Nanobody designs against cytochrome c553

The target was cytochrome c553 from Pseudomonadota.

Target sequence: MNTLRIASLAAAGLMTAPFAAAQDSAAGESVYQSVCKNCHGPTAKGMASFPKLIGQGPEYLSERLTAYRAKQPVGPNSALMYPIAGKLSDADIENVVAYITTELE

Starting nanobody, numbered sequentially like the target: EVQLAESGGGLVEPGGSLRLSCAASGRTDSIYAVGWGRQAPGKQRELVATIFSNGTKKYVDSVKGRFTISRDNAKNTVYLQMNSLKPEDTAVYYCNALYFASRLKLEDSWGQGTQVTVSS

Here is the predicted structure of the unmutated complex.
């Protein structure tokens, strides 16, 4: 009995379903306006001692937010970001990075 | 919510000193940062000194070495010691608190302001 053949290239085809759920830039705007703008500015251009975020690129921003959420020091003043980043889900990070890199740049 | 009350402003000669106080009340356990902004006549308000909940202090360049921010947690009070005052420091000084209004929302609160005048 060789039911294994039904393994089923059809099933494999279905596994190409849309894995890349769209980043939600509008949800990212909500996160940014709620917890980011007070230090980084309303358009992410930075303020005084707080760095600009525009022009940094999505991989850089995602890696930094992920590191801060893990309380990893990756530069001066990293510890200021720990209470903020610690509240962000993976989706929050993806969405806010999309907002910064598409809507603010 | 967080309420702020400033005190300690006044008239002082150039080179003099003043200490401003900011007493916080309400949801003081939600405070992320407390700072001082100032607004001179005809200018925009600028934040000049901040102390964060982890104790980190930040200043703008124009006041570094002259102004010191500090905190007394038992009194929920933040101080700004202003030394070597110059006429360009003349402004209304406002206390500011940045606090978590909810888990993922920062809001700020501003006090009523206290006048600092540096003039001979």
């Amino acid at each position: 009995m060789n039911t294994l053949r039904i393994a089923s290239l059809a099933a494999a085809g279905l596994m190409t379903a849309p894995f890349a759920a769209a980043q939600d830039s509008a949800a990212g705007e909500s996160v940014y306006q709620s917890v980011c703008k007070n230090c980084h500015g309303p358009t992410a251009k930075g303020m005084a001692s707080f760095p600009k975020l525009i022009g940094q690129g999505p991989e850089y921003l995602s890696e930094r937010l992920t590191a801060y959420r893990a309380k990893q020091p990756v530069g001066p003043n990293s510890a200021l970001m720990y209470p903020i980043a610690g509240k962000l889900s993976d989706a929050d990070i993806e969405n806010v990075v999309a907002y910064i890199t598409t809507e603010l740049e | 919510e967080v309420q702020l009350a400033e005190s300690g402003g006044g008239l002082v000669e150039p080179g003099g000193s003043l200490r401003l106080s900011c007493a916080a009340s309400g949801r003081t356990d939600s405070i992320y940062a407390v700072g001082w902004g100032r607004q001179a006549p005809g200018k925009q308000r600028e934040l000049v000194a901040t102390i964060f909940s982890n104790g980190t202090k930040k200043y703008v360049d124009s006041v570094k070495g002259r102004f010191t921010i500090s905190r007394d947690n038992a009194k929920n009070t933040v101080y700004l010691q202003m030394n070597s005052l110059k006429p360009e420091d003349t402004a209304v000084y406002y206390c500011n608190a940045l606090y978590f209004a909810s888990r993922l929302k920062l809001e700020d609160s501003w006090g009523q302001g206290t006048q600092v005048t540096v003039s001979s």

Every structure, and every gain or loss of binding, was computed rather than measured.

The first trial changed the binder's V to M at position 34, L to F at 98 and L to Q at 106. V34 had no steady target contact, L98 lay against the target's N38, and L106 met its V35 and I84 while hydrogen-bonding to S34, backbone to backbone. The takeaway was that predicted binding deteriorated sharply from the starting design, the initial incumbent. No reliable pose emerged. Position 34 usually faces a nanobody's core, so methionine may have disturbed the fold.

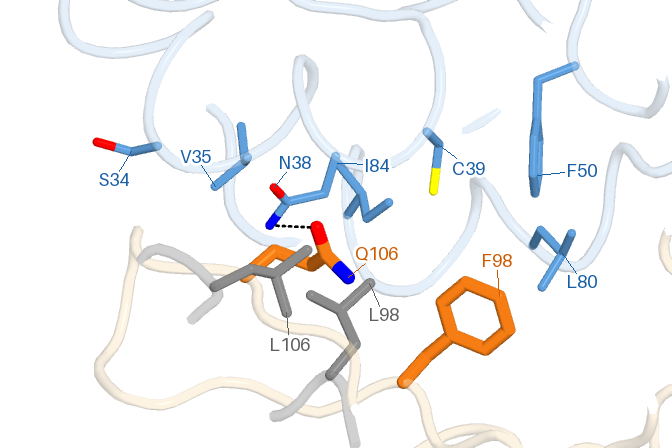
L to Q at 106 and L to F at 98 near the target's S34, V35 and N38, with old side chains gray, new ones orange and target residues blue. Each close-up shows one of several predicted models, with close polar atoms joined by dashes; the text goes by what most predictions agree on, which may be fewer bonds.

The second trial tried Y to P at 32, F to E at 100 and L to I at 104. Y32 had touched the target's P83 and I84 and hydrogen-bonded to L80's backbone; F100 had covered I84 and K87, and L104 V35, K87 and L88. Afterward, the modelled binder held on far more loosely than the incumbent, without a dependable pose. Removing two aromatic rings from a largely nonpolar surface probably hurt.

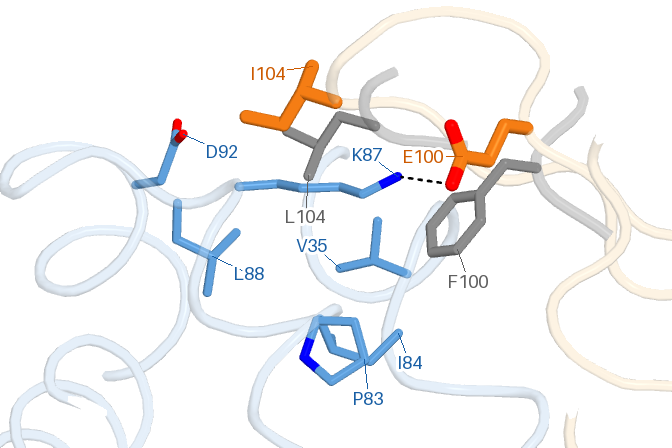
L to I at 104 and F to E at 100 beside the target's V35, I84 and K87.

Next came F to W at 52, K to Y at 58 and F to Y at 100. These had rested, respectively, on the target's F50 and L80, on S49, and on I84 and K87. The variant performed far worse than the incumbent in prediction and could not be placed confidently. Larger rings may have crowded the interface.

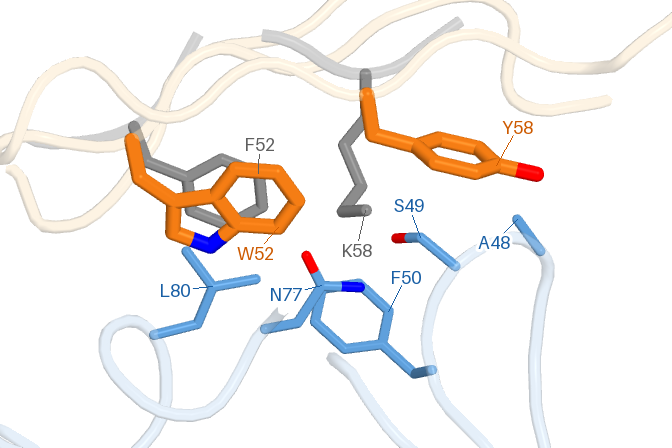
K to Y at 58 and F to W at 52 near the target's S49, F50 and L80.

The fourth trial changed three CDR3 residues: L to Q at 106, E to F at 107 and D to L at 108. L106 had met the target's S34, V35 and I84, E107 had no steady partner, and D108 grazed N38. Here predicted binding improved greatly, and the variant became the incumbent.

Q106 kept leucine's contacts and added a backbone hydrogen bond to the target's N38. F107 only brushed N38, while L108 settled against N38, C39 and F50. The pose shifted, bringing the binder's framework L47 onto the target's S49 and F50, with a backbone hydrogen bond to S49. The binder lost Y32's hydrogen bond, F52's contact with F50 and K58's with S49. Replacing two acidic residues with hydrophobic ones plausibly made this surface easier to bury, though no mutation was isolated.

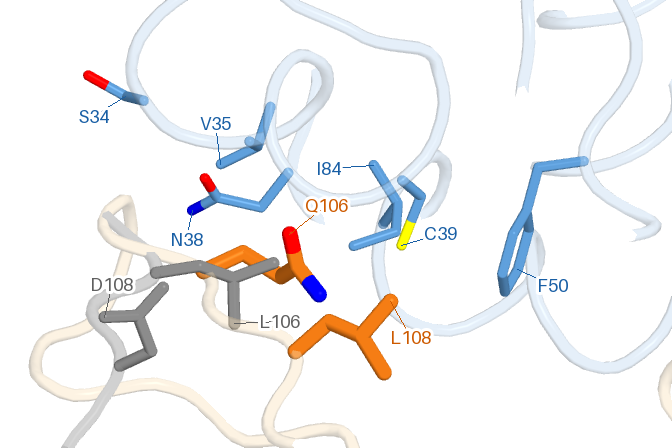
L to Q at 106 and D to L at 108 with the target's S34, N38, C39 and F50.

The fifth trial introduced Y to R at 32, F to Y at 52 and L to R at 108. In the incumbent, Y32 touched the target's P83, F52 its A79 and L80, and L108 its N38, C39 and F50. The resulting binder was predicted to hold on far more loosely, and its placement was uncertain. Burying charged arginines against uncharged partners was probably costly.

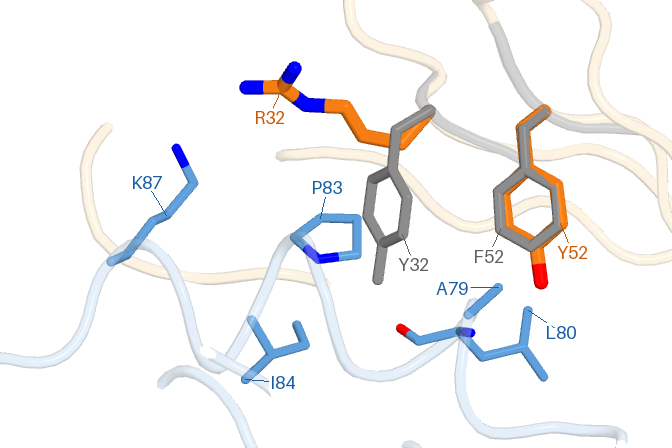
Y to R at 32 and F to Y at 52, laid onto the incumbent's pose near the target's A79, L80 and P83.

The sixth combined Y to F at 32, F to Y at 52 and F to V at 100. Y32 and F52 had lain along the target's A79, L80 and P83, and F100 across P83, I84 and K87. Computed performance fell far below the incumbent's, with no trustworthy pose. Valine may have been too short to cover that helical surface.

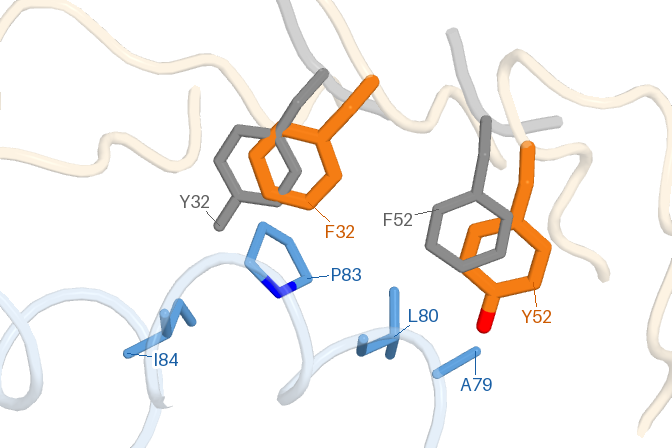
F to Y at 52 and Y to F at 32 beside the target's A79, L80 and P83.

Trial seven made A to T at 33, F to Y at 100 and L to Y at 104. A33 had skimmed the target's L80, F100 had spanned P83, I84 and K87, and L104 had met V35 and K87. The upshot was a steep drop in predicted binding and an unresolved pose. The added bulk and hydroxyl groups may have suited these mostly nonpolar contacts poorly.

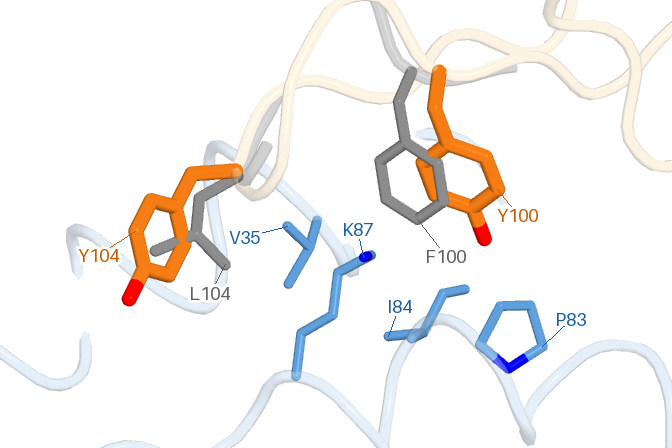
F to Y at 100 and L to Y at 104 near the target's V35, I84 and K87.

Trial eight brought Y to E at 32, L to G at 98 and L to I at 108. Y32 had rested on the target's P83, L98 had just reached C39 and L80, and L108 had covered N38, C39 and F50. The binder's expected grip was far looser than the incumbent's, and no clear arrangement appeared. Glutamate and glycine probably gave up useful nonpolar surface.

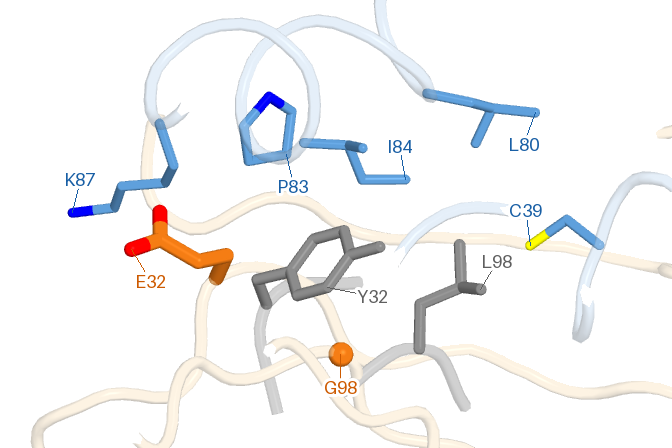
Y to E at 32 and L to G at 98 near the target's C39, L80 and P83.

In trial nine, the mutations were F to W at 52, R to F at 103 and L to Q at 104. F52 had touched the target's A79 and L80, R103 had hydrogen-bonded to K87's backbone, and L104 had met V35 and K87. This variant fared far worse than the incumbent computationally and found no convincing pose. Phenylalanine's side chain cannot donate a hydrogen bond, which may have contributed.

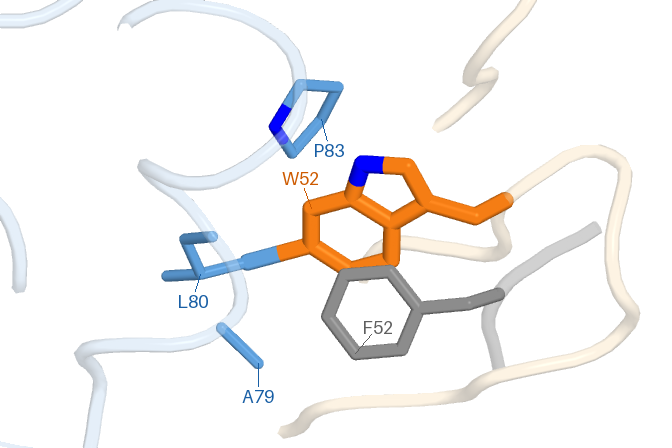
F to W at 52 beside the target's A79, L80 and P83.

Trial ten tested F to D at 100, L to W at 104 and Q to L at 106. F100 and L104 had together covered the target's V35, P83, I84 and K87; Q106 had touched V35 and I84 and made backbone hydrogen bonds with S34 and N38. Predicted binding deteriorated heavily, leaving the pose in doubt. As with glutamate earlier, a possible attraction to K87 did not rescue the variant, suggesting that position 100 needed hydrophobic coverage.

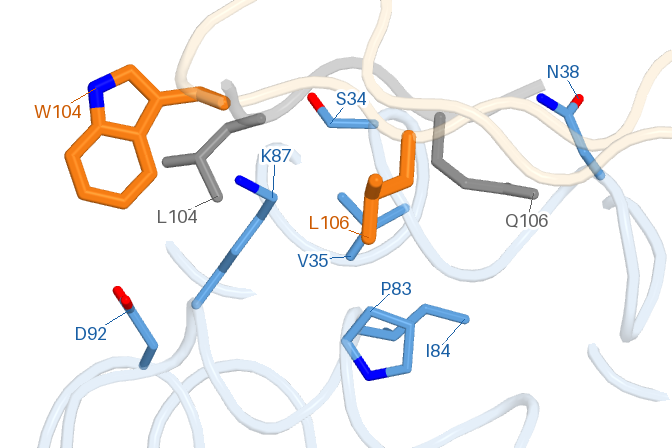
Q to L at 106 and L to W at 104 with the target's S34, V35 and K87.

The eleventh trial changed Y to W at 32, F to Y at 107 and L to P at 108. Their target partners had been P83 for Y32, N38 faintly for F107, and N38, C39 and F50 for L108. The modelled hold was much weaker than the incumbent's, with no credible placement. Proline may have distorted the backbone near the hydrogen bonds at 106.

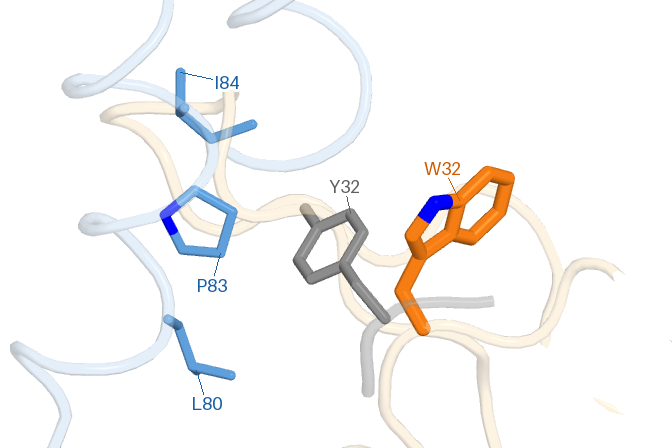
Y to W at 32, laid onto the incumbent's pose near the target's L80, P83 and I84.

The twelfth made Y to N at 32, F to W at 107 and L to F at 108, again replacing residues that met the target's P83, N38, C39 and F50. In prediction it performed far below the incumbent and lacked a reliable pose. Two enlarged neighbors may have overfilled the space around N38.

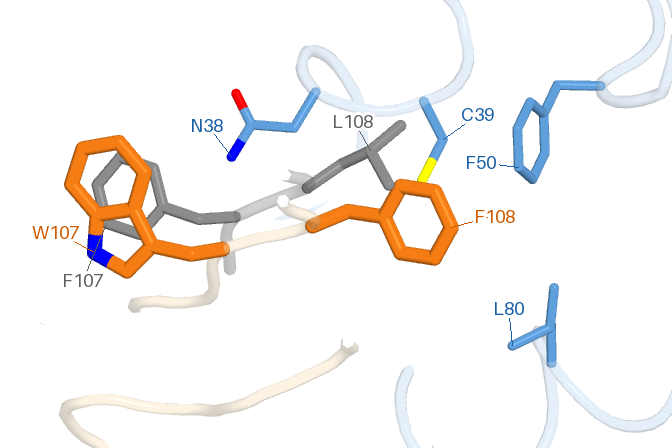
L to F at 108 and F to W at 107 near the target's N38, C39 and F50.

Trial thirteen joined Y to V at 32, F to Y at 52 and L to Y at 108. The old residues had touched the target's P83, its A79 and L80, and its N38, C39 and F50, respectively. The verdict was much poorer predicted binding, with the pose unsettled. Leucine's particular shape may have mattered at 108, although every replacement of it had coincided with a mutation at 32.

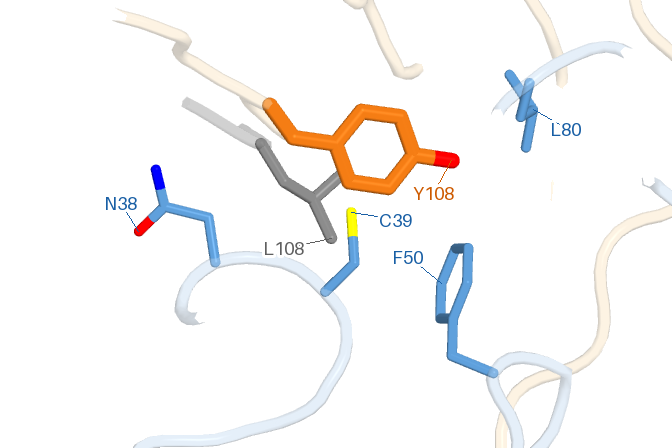
L to Y at 108 beside the target's N38, C39 and F50.

Trial fourteen tried T to M at 50, F to M at 52 and Q to K at 106. The binder's T50 had grazed the target's L80, F52 had contacted A79 and L80, and Q106 had met S34, V35, N38 and I84. The binder was then expected to hold far more loosely than the incumbent, and could not be positioned with confidence. Lysine's charge may have been unwelcome beside V35 and I84.

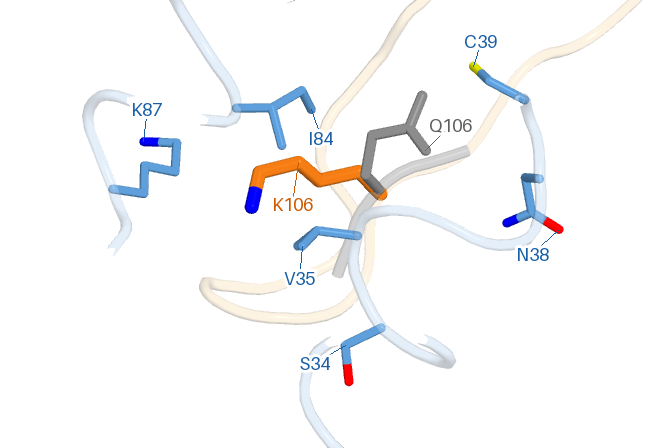
Q to K at 106, laid onto the incumbent's pose near the target's S34, V35 and N38.

Trial fifteen changed S to G at 30, N to D at 54 and L to F at 98. Neither S30 nor N54 had a steady contact, and L98 only brushed the target's C39 and L80. The variant performed better than the incumbent in prediction and replaced it.

G30 and D54 still had no steady partners, but F98 nestled against the target's C39, F50 and L80. The binder's framework Q44 also gained contact with the target's A48, hydrogen-bonding to its backbone. The ring probably filled space that leucine had left open, though its contribution was not isolated. Both F98 and Q106 had appeared in the first trial, so that loss likely reflected M34 or the different surrounding sequence.

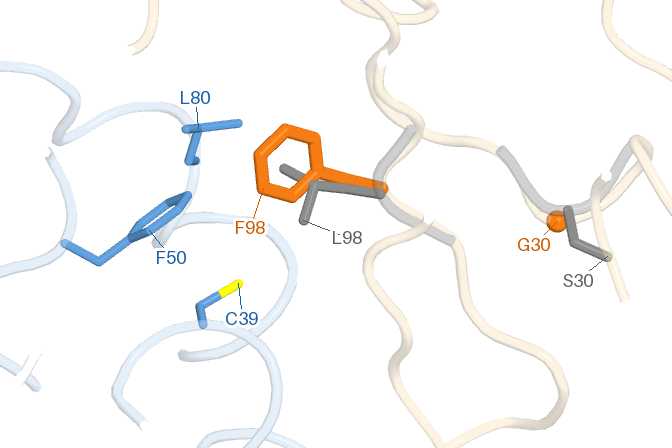
L to F at 98 and S to G at 30, shown with the target's C39, F50 and L80.

Trial sixteen introduced Y to R at 32, F to L at 52 and F to G at 98. Y32 had touched the target's P83, F52 its A79 and L80, and F98 its C39, F50 and L80. The takeaway was a large decline in predicted binding, with no dependable pose. Losing three rings probably stripped away too much hydrophobic contact.

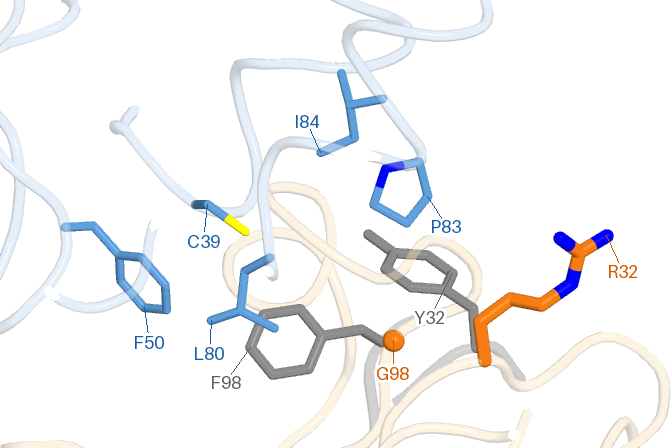
Y to R at 32 and F to G at 98, laid onto the incumbent's pose near the target's F50, L80 and P83.

The best design came from trial fifteen and carried G30, D54, F98, Q106, F107 and L108. It was predicted to bind far better than the start, with moderate confidence in its interface.

Final sequence: EVQLAESGGGLVEPGGSLRLSCAASGRTDGIYAVGWGRQAPGKQRELVATIFSDGTKKYVDSVKGRFTISRDNAKNTVYLQMNSLKPEDTAVYYCNAFYFASRLKQFLSWGQGTQVTVSS

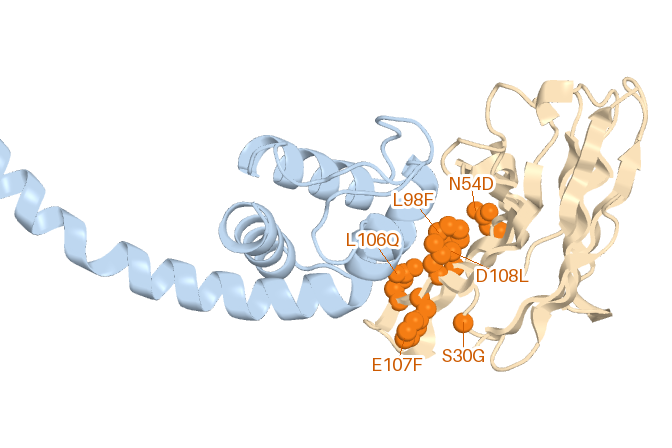
The whole final complex, with the target pale blue, the binder pale orange and side chains that differ from the start as orange spheres.

The predictions favored hydrophobic coverage edged by backbone hydrogen bonds. On the binder, that meant F98 and L108 against the target's C39 and F50, F52 and F98 on L80, Y32 on P83, F100 across P83, I84 and K87, and L104 on V35 and K87. Neutral Q106 made backbone bonds with the target's S34 and N38, while framework Q44 and L47 engaged the target's A48 to F50 loop. The predictions disfavored variants with charge at binder positions 32, 100, 106 or 108, glycine at 98, or larger rings at 52, 100, 104 or 108. Because every trial combined three mutations, these preferences remained inferences about any single position.